Engineer: The target is a spore coat protein U domain-containing protein from Cyanophyceae. Its sequence is: MNHQPIKQVSEGLKQMIRKSLIASTLVLCGTVAFTSAAKAETADVHFTAQVPSSCTFSNVVNGTLGLNLAGTTLDSTLSGTAGTAQLTCNNILATLTADAPAVATAADGYDHSTAVTTVGVTGTGANVVAIAAPGVPTPIPLTGTTDLTVNMSTTTLTPIPSGDYDFFVRLTVAP

The starting minibinder is: DEEEEEEEEEEELIEIIYKLARIRKELFPYIENGGNDKYKESYYIVRSIIYKIMEILRAIRRRRQ

Computed backbone of the complex, before any changes:
Amino acid sequence: MNHQPIKQVSEGLKQMIRKSLIASTLVLCGTVAFTSAAKAETADVHFTAQVPSSCTFSNVVNGTLGLNLAGTTLDSTLSGTAGTAQLTCNNILATLTADAPAVATAADGYDHSTAVTTVGVTGTGANVVAIAAPGVPTPIPLTGTTDLTVNMSTTTLTPIPSGDYDFFVRLTVAP
Amino acid sequence: DEEEEEEEEEEELIEIIYKLARIRKELFPYIENGGNDKYKESYYIVRSIIYKIMEILRAIRRRRQ
Repeated sequence: MNHQPIKQVSEGLKQMIRKSLIASTLVLCGTVAFTSAAKAETADVHFTAQVPSSCTFSNVVNGTLGLNLAGTTLDSTLSGTAGTAQLTCNNILATLTADAPAVATAADGYDHSTAVTTVGVTGTGANVVAIAAPGVPTPIPLTGTTDLTVNMSTTTLTPIPSGDYDFFVRLTVAP
Repeated sequence: DEEEEEEEEEEELIEIIYKLARIRKELFPYIENGGNDKYKESYYIVRSIIYKIMEILRAIRRRRQ
């Protein structure tokens, strides 16, 4: 292994050639270092996260109902005030559904099963919403905040009994 | 490649939804204020198209899982 054939080792010229090659190597290393200044080394350090899809209701403001002149309709649009809420989604392609008005509290003698109810939801902002019937899925295609306005009515065949009333409209957002 | 083609198709459909959502926004005043029945009908047609495209996009995403 340390023995080199005579073709390279034994002559002083070969020693001078090796010394010259070392000097040339130093110059070439210098020029390579200069040319490597034109090429950057990079590393990609990756960071990962998982962000779940979500839609959130916020800033819910309840509405009020007013009675019509005939005493047979409680309504938010004409005689009361609308409810409002904000819907904020970080995902696309959600859907929004509004249920028919349901009773939390009603006076004795009020029969919700025979009442004719309406629900309406309008929305502006990131999405535009118009819901005019309960149970109809409505597209919420874009991310961002949508400002919702919720209206309802209930109409009875006979005058609405005196007392306290509390109705709700359930809003559901799904992927 | 079929997978790459589906990714391009999804991106195009999302762009179409964005444009349709802008058109729907322009039509919304006719829902609130009444008035021109043609523009009210156009609002609901645009909404229906958005919903159908959303269903297609959901199907594409399910196939890629």

Analyst: All structures and binding effects here are computed predictions, not measurements.

Engineer: The binder's I50, on helix 2, packs against the target's P139 and P141. Is I50V good or bad for binding?

Analyst: Very bad, by the prediction. The mutant has no reliable pose. Valine is one carbon shorter and may not reach far enough to cover the proline rings.

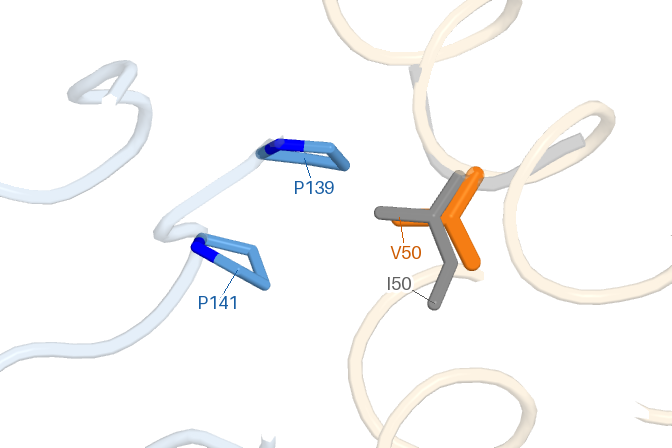
I50V overlaid on the earlier design's pose near P139 and P141, with the old side chain gray, the new one orange and target residues blue. Each close-up shows one of several predicted models, with close polar atoms joined by dashes; the text goes by what most predictions agree on, which may be fewer bonds.

Engineer: F28, on helix 1, rests on the target's T122, T124 and V128. Is F28M likely to gain or lose affinity?

Analyst: It is predicted to lose affinity, and its placement becomes uncertain. Flexible methionine probably covers this patch less well than a flat ring.

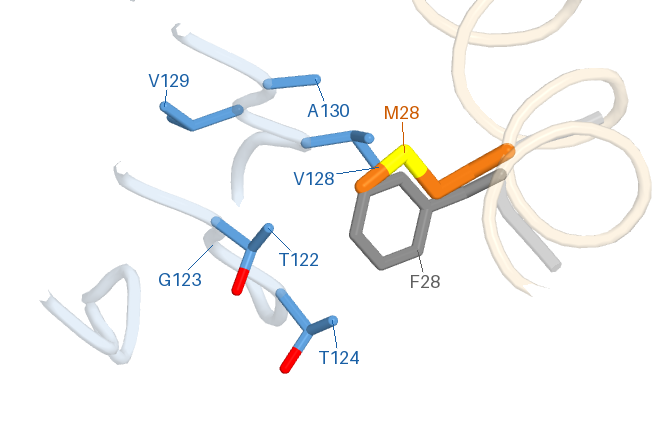
F28M beside target residues T122, T124 and V128.

Engineer: Back at I50 and the two target prolines, does I50A weaken or strengthen binding?

Analyst: It greatly weakens predicted binding, again with no dependable pose. As with valine, the likely problem is too little nonpolar bulk.

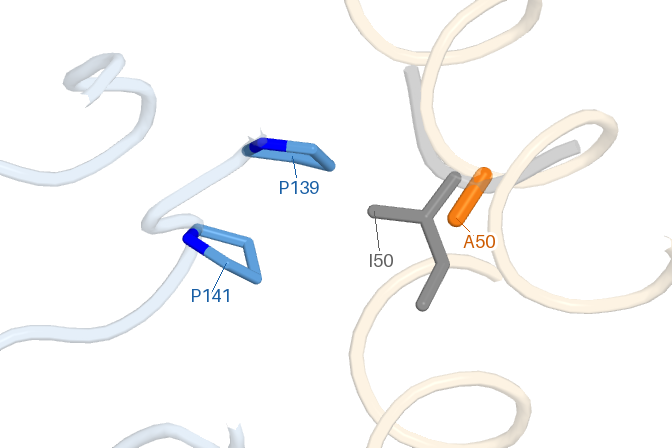
I50A overlaid on the earlier design's pose near target residues P139 and P141.

Engineer: M54, on helix 2, touches the target's L93, P139 and P141. Is M54Q good or bad?

Analyst: Very good in the prediction, making this the best design so far. Q54 still meets L93 and P139, and hydrogen-bonds to the backbone of the target's I92 and A94. Its amide probably satisfies loop backbone groups that methionine could only cover. Other contacts shift too: the binder's I17 and Y18 gain I92, while R61 leaves it and I50 loses P141.

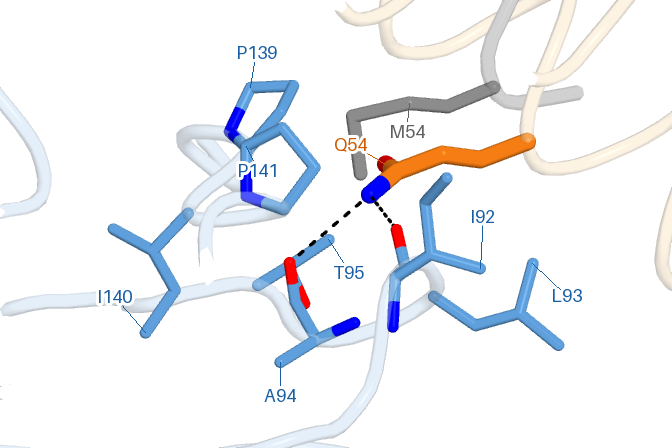
M54Q with target residues I92, L93, A94 and P139.

Engineer: With Q54 in place, the binder's R24, on helix 1, hydrogen-bonds to the target's P139 backbone. Would R24K gain or lose affinity?

Analyst: Likely neither; predicted affinity holds, and R24 stays. Lysine instead packs against the target's V128 and bonds to its backbone. Either long, positive side chain seems able to find a partner.

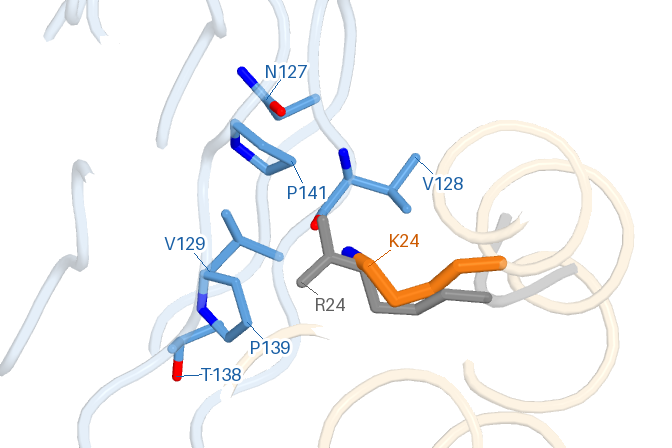
R24K near target residues V128 and P139.

Engineer: I17, on helix 1, sits against the target's I92 and P141. Does I17R weaken or strengthen binding?

Analyst: Modelled binding weakens sharply, and no clear pose emerges. A bulky, charged group probably fits poorly between these nonpolar residues.

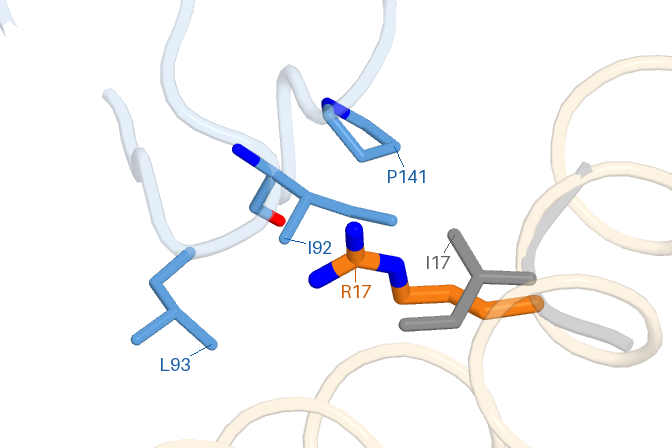
I17R overlaid on the earlier design's pose near target residues I92 and P141.

Engineer: I50 now touches only the target's P139. Is I50M good or bad?

Analyst: Neither, as computed, so isoleucine stays. Methionine reaches both P139 and P141, though the binder's R47 loses P139. Alongside valine and alanine, this suggests that size matters more here than exact shape.

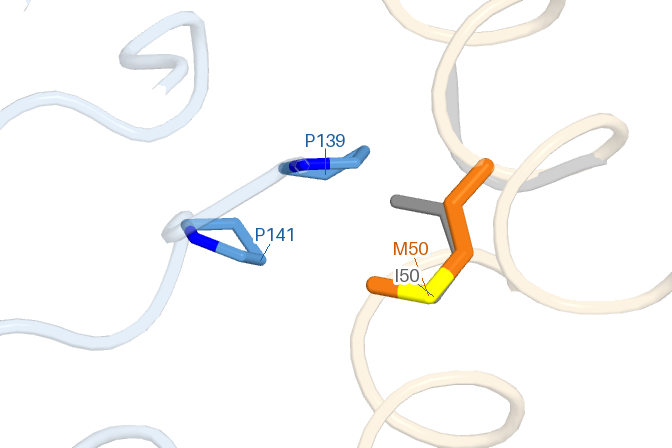
I50M with target residues P139 and P141.

Engineer: Take R24 again, with its bond to the target's P139 backbone. Is R24G likely to gain or lose affinity?

Analyst: The prediction is a large loss. Glycine only grazes the target's V128, and the binder's Y43 loses its hydrogen bond to the A130 backbone. Unlike lysine, glycine offers no side chain to bridge the gap, and it may also loosen the helix.

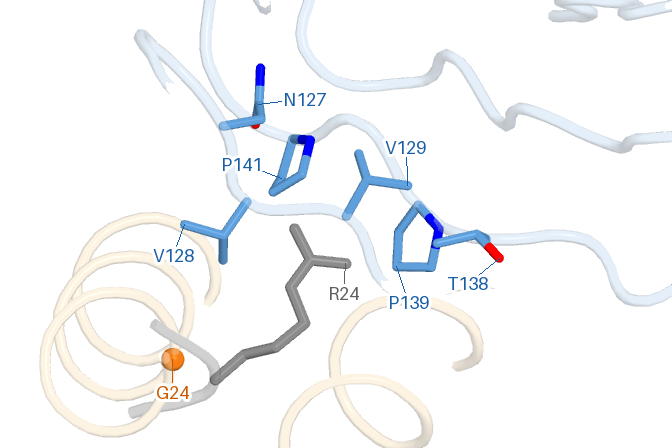
R24G near target residues V128 and P139.

Engineer: I31, on helix 1, just brushes the target's A130. Does I31Y weaken or strengthen binding?

Analyst: Neither; predicted binding is steady, and I31 remains. Tyrosine makes fuller contact with A130, but that peripheral packing apparently adds little.

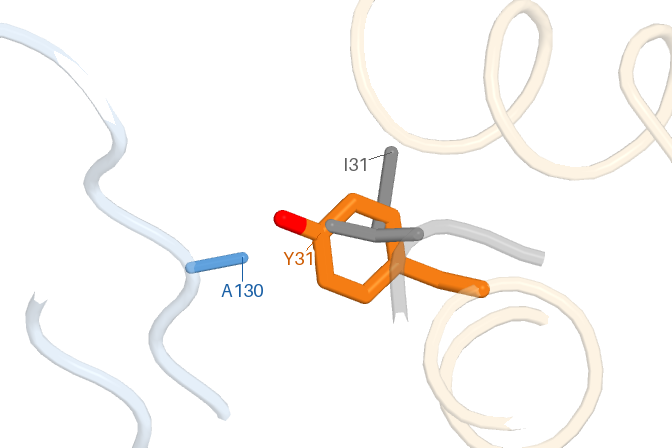
I31Y beside target residue A130.

Engineer: R47, on helix 2, lies against the target's T138 and P139. Is R47Q good or bad?

Analyst: Good, according to the prediction, and it joins Q54 in the best design so far. Q47 keeps both contacts and hydrogen-bonds to the target's A130 backbone. The binder's Y44 also gains a bond to the I131 backbone and packs against A132. The shorter, neutral side chain may let the helix settle against this loop.

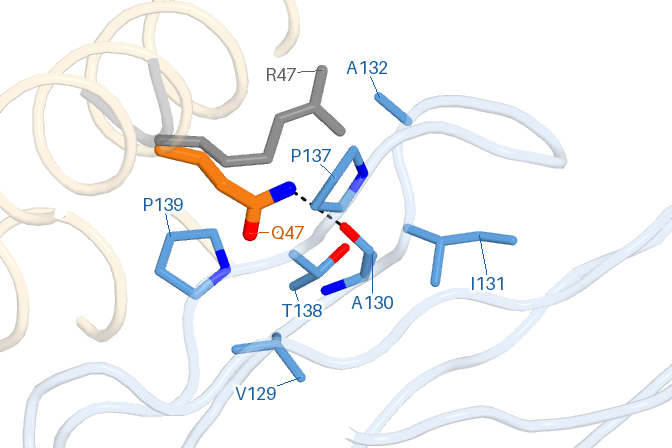
R47Q with target residues A130, I131, A132, T138 and P139.

Engineer: Q54 bonds to the target's I92 and A94 backbone and touches L93 and P139. Would Q54A gain or lose affinity?

Analyst: It is expected to lose a great deal. Alanine makes neither bond and scarcely reaches L93, and the binder's Y44 loses its bond to I131. Since methionine also trails glutamine, the amide seems to matter beyond filling space.

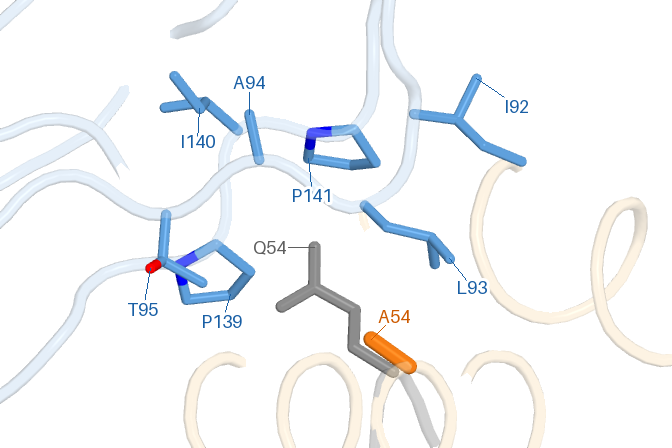
Q54A with target residues I92, L93, A94 and P139.

Engineer: Y44, on helix 2, has that backbone bond and packs against the target's I131 and A132. Does Y44F weaken or strengthen binding?

Analyst: Computed binding hardly moves, so Y44 is kept. Phenylalanine loses the bond but retains the packing, suggesting that the hydroxyl is dispensable.

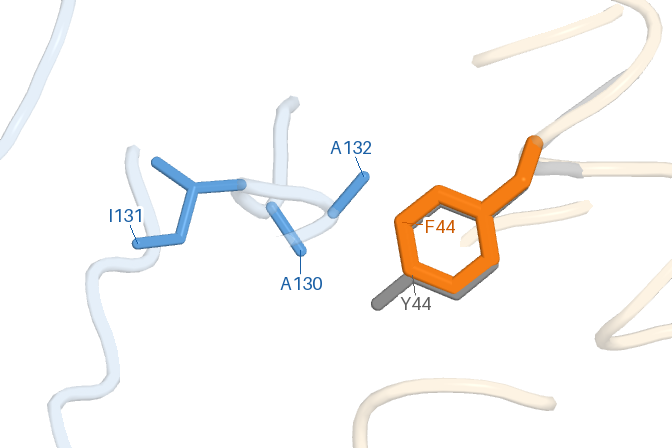
Y44F beside target residues I131 and A132.

Engineer: L57, on helix 2, contacts the target's L93. Is L57V good or bad?

Analyst: Neither good nor bad in the model, and leucine stays. Valine still reaches L93, so a smaller nonpolar residue appears sufficient here.

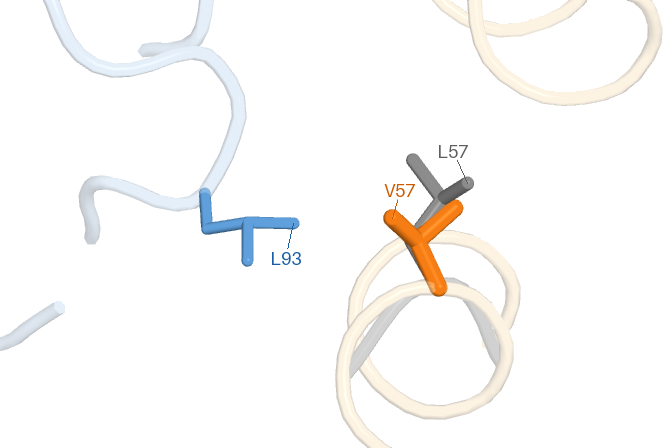
L57V beside target residue L93.

Engineer: K25, on helix 1, leans on the target's V128. Is K25R likely to gain or lose affinity?

Analyst: Predicted affinity is about the same, so K25 remains. Arginine keeps V128 and adds hydrogen bonds to the target's G125 and A126 backbone. The contacts don't explain why these bring no gain.

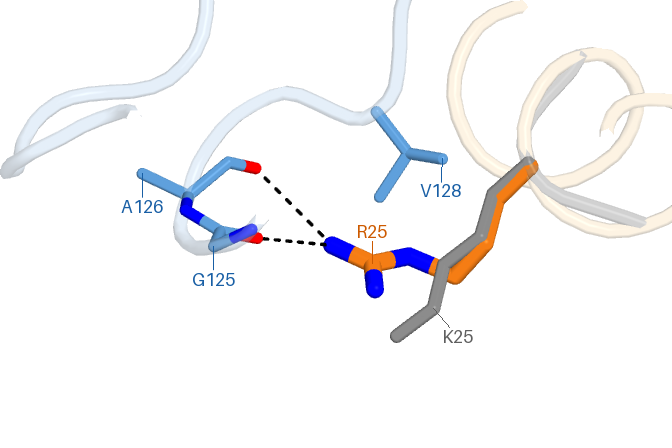
K25R with target residues G125, A126 and V128.

Engineer: D37, on helix 2, has no consistent target contact. Does D37P weaken or strengthen binding?

Analyst: Neither is predicted, and D37 stays. Proline makes no lasting contact either, and is probably tolerated because it sits near the helix's start.

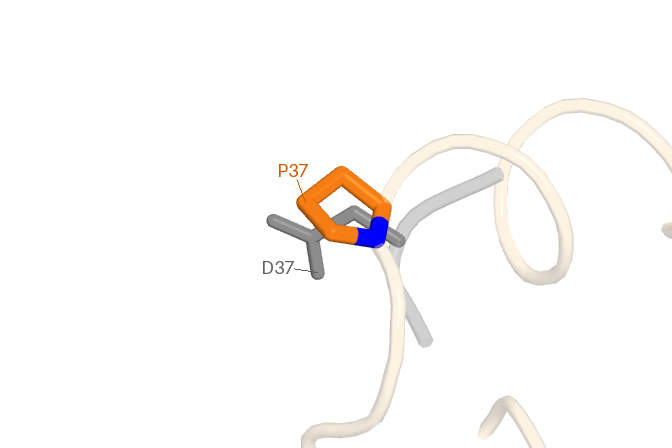
D37P, with no target residue close enough to be drawn.

Engineer: With Q47 present, I50 still touches the target's P139. Is I50M good or bad in this setting?

Analyst: Again neither, by the prediction, so isoleucine is retained. Methionine adds P141 as before, but either residue seems to supply enough bulk.

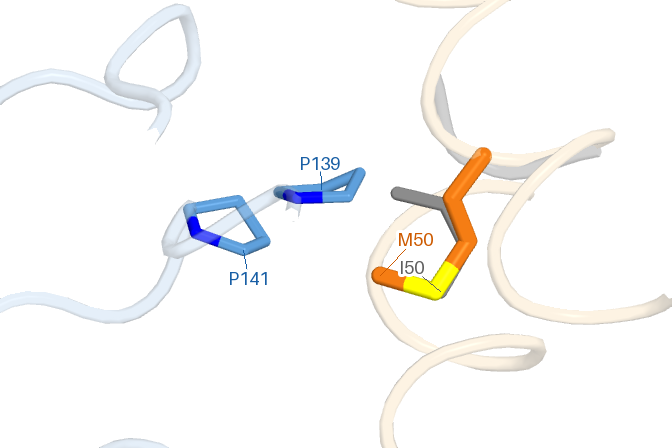
I50M with target residues P139 and P141.

Engineer: Which design is best overall?

Analyst: The one carrying M54Q and R47Q, with a confidently modelled interface and far better predicted binding than the start: DEEEEEEEEEEELIEIIYKLARIRKELFPYIENGGNDKYKESYYIVQSIIYKIQEILRAIRRRRQ

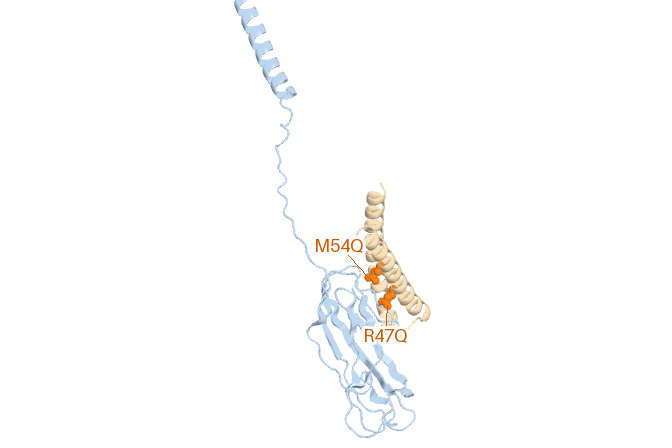
The final complex, with the target pale blue, the binder pale orange and the side chains changed by M54Q and R47Q as orange spheres.

Engineer: What does this target want from a binder?

Analyst: The predictions favor nonpolar packing on its loops, combined with neutral hydrogen bonds to their backbone. Glutamine at binder position 54 pairs with the target's I92 and A94, and glutamine at 47 with A130. Around them, the models favor isoleucine at 17 against I92 and P141, phenylalanine at 28 over T122 and V128, isoleucine or methionine at 50 on P139, and arginine or lysine at 24. The binder's Y43, Y51 and R58 also make contacts but are untested.

The predictions argue against shrinking 50, stripping the side chain from 24 or 54, putting arginine at 17, or replacing the ring at 28 with methionine. Positions 25, 31, 37, 44 and 57 tolerate the mutations tried, and extra contacts alone do not reliably improve predicted binding.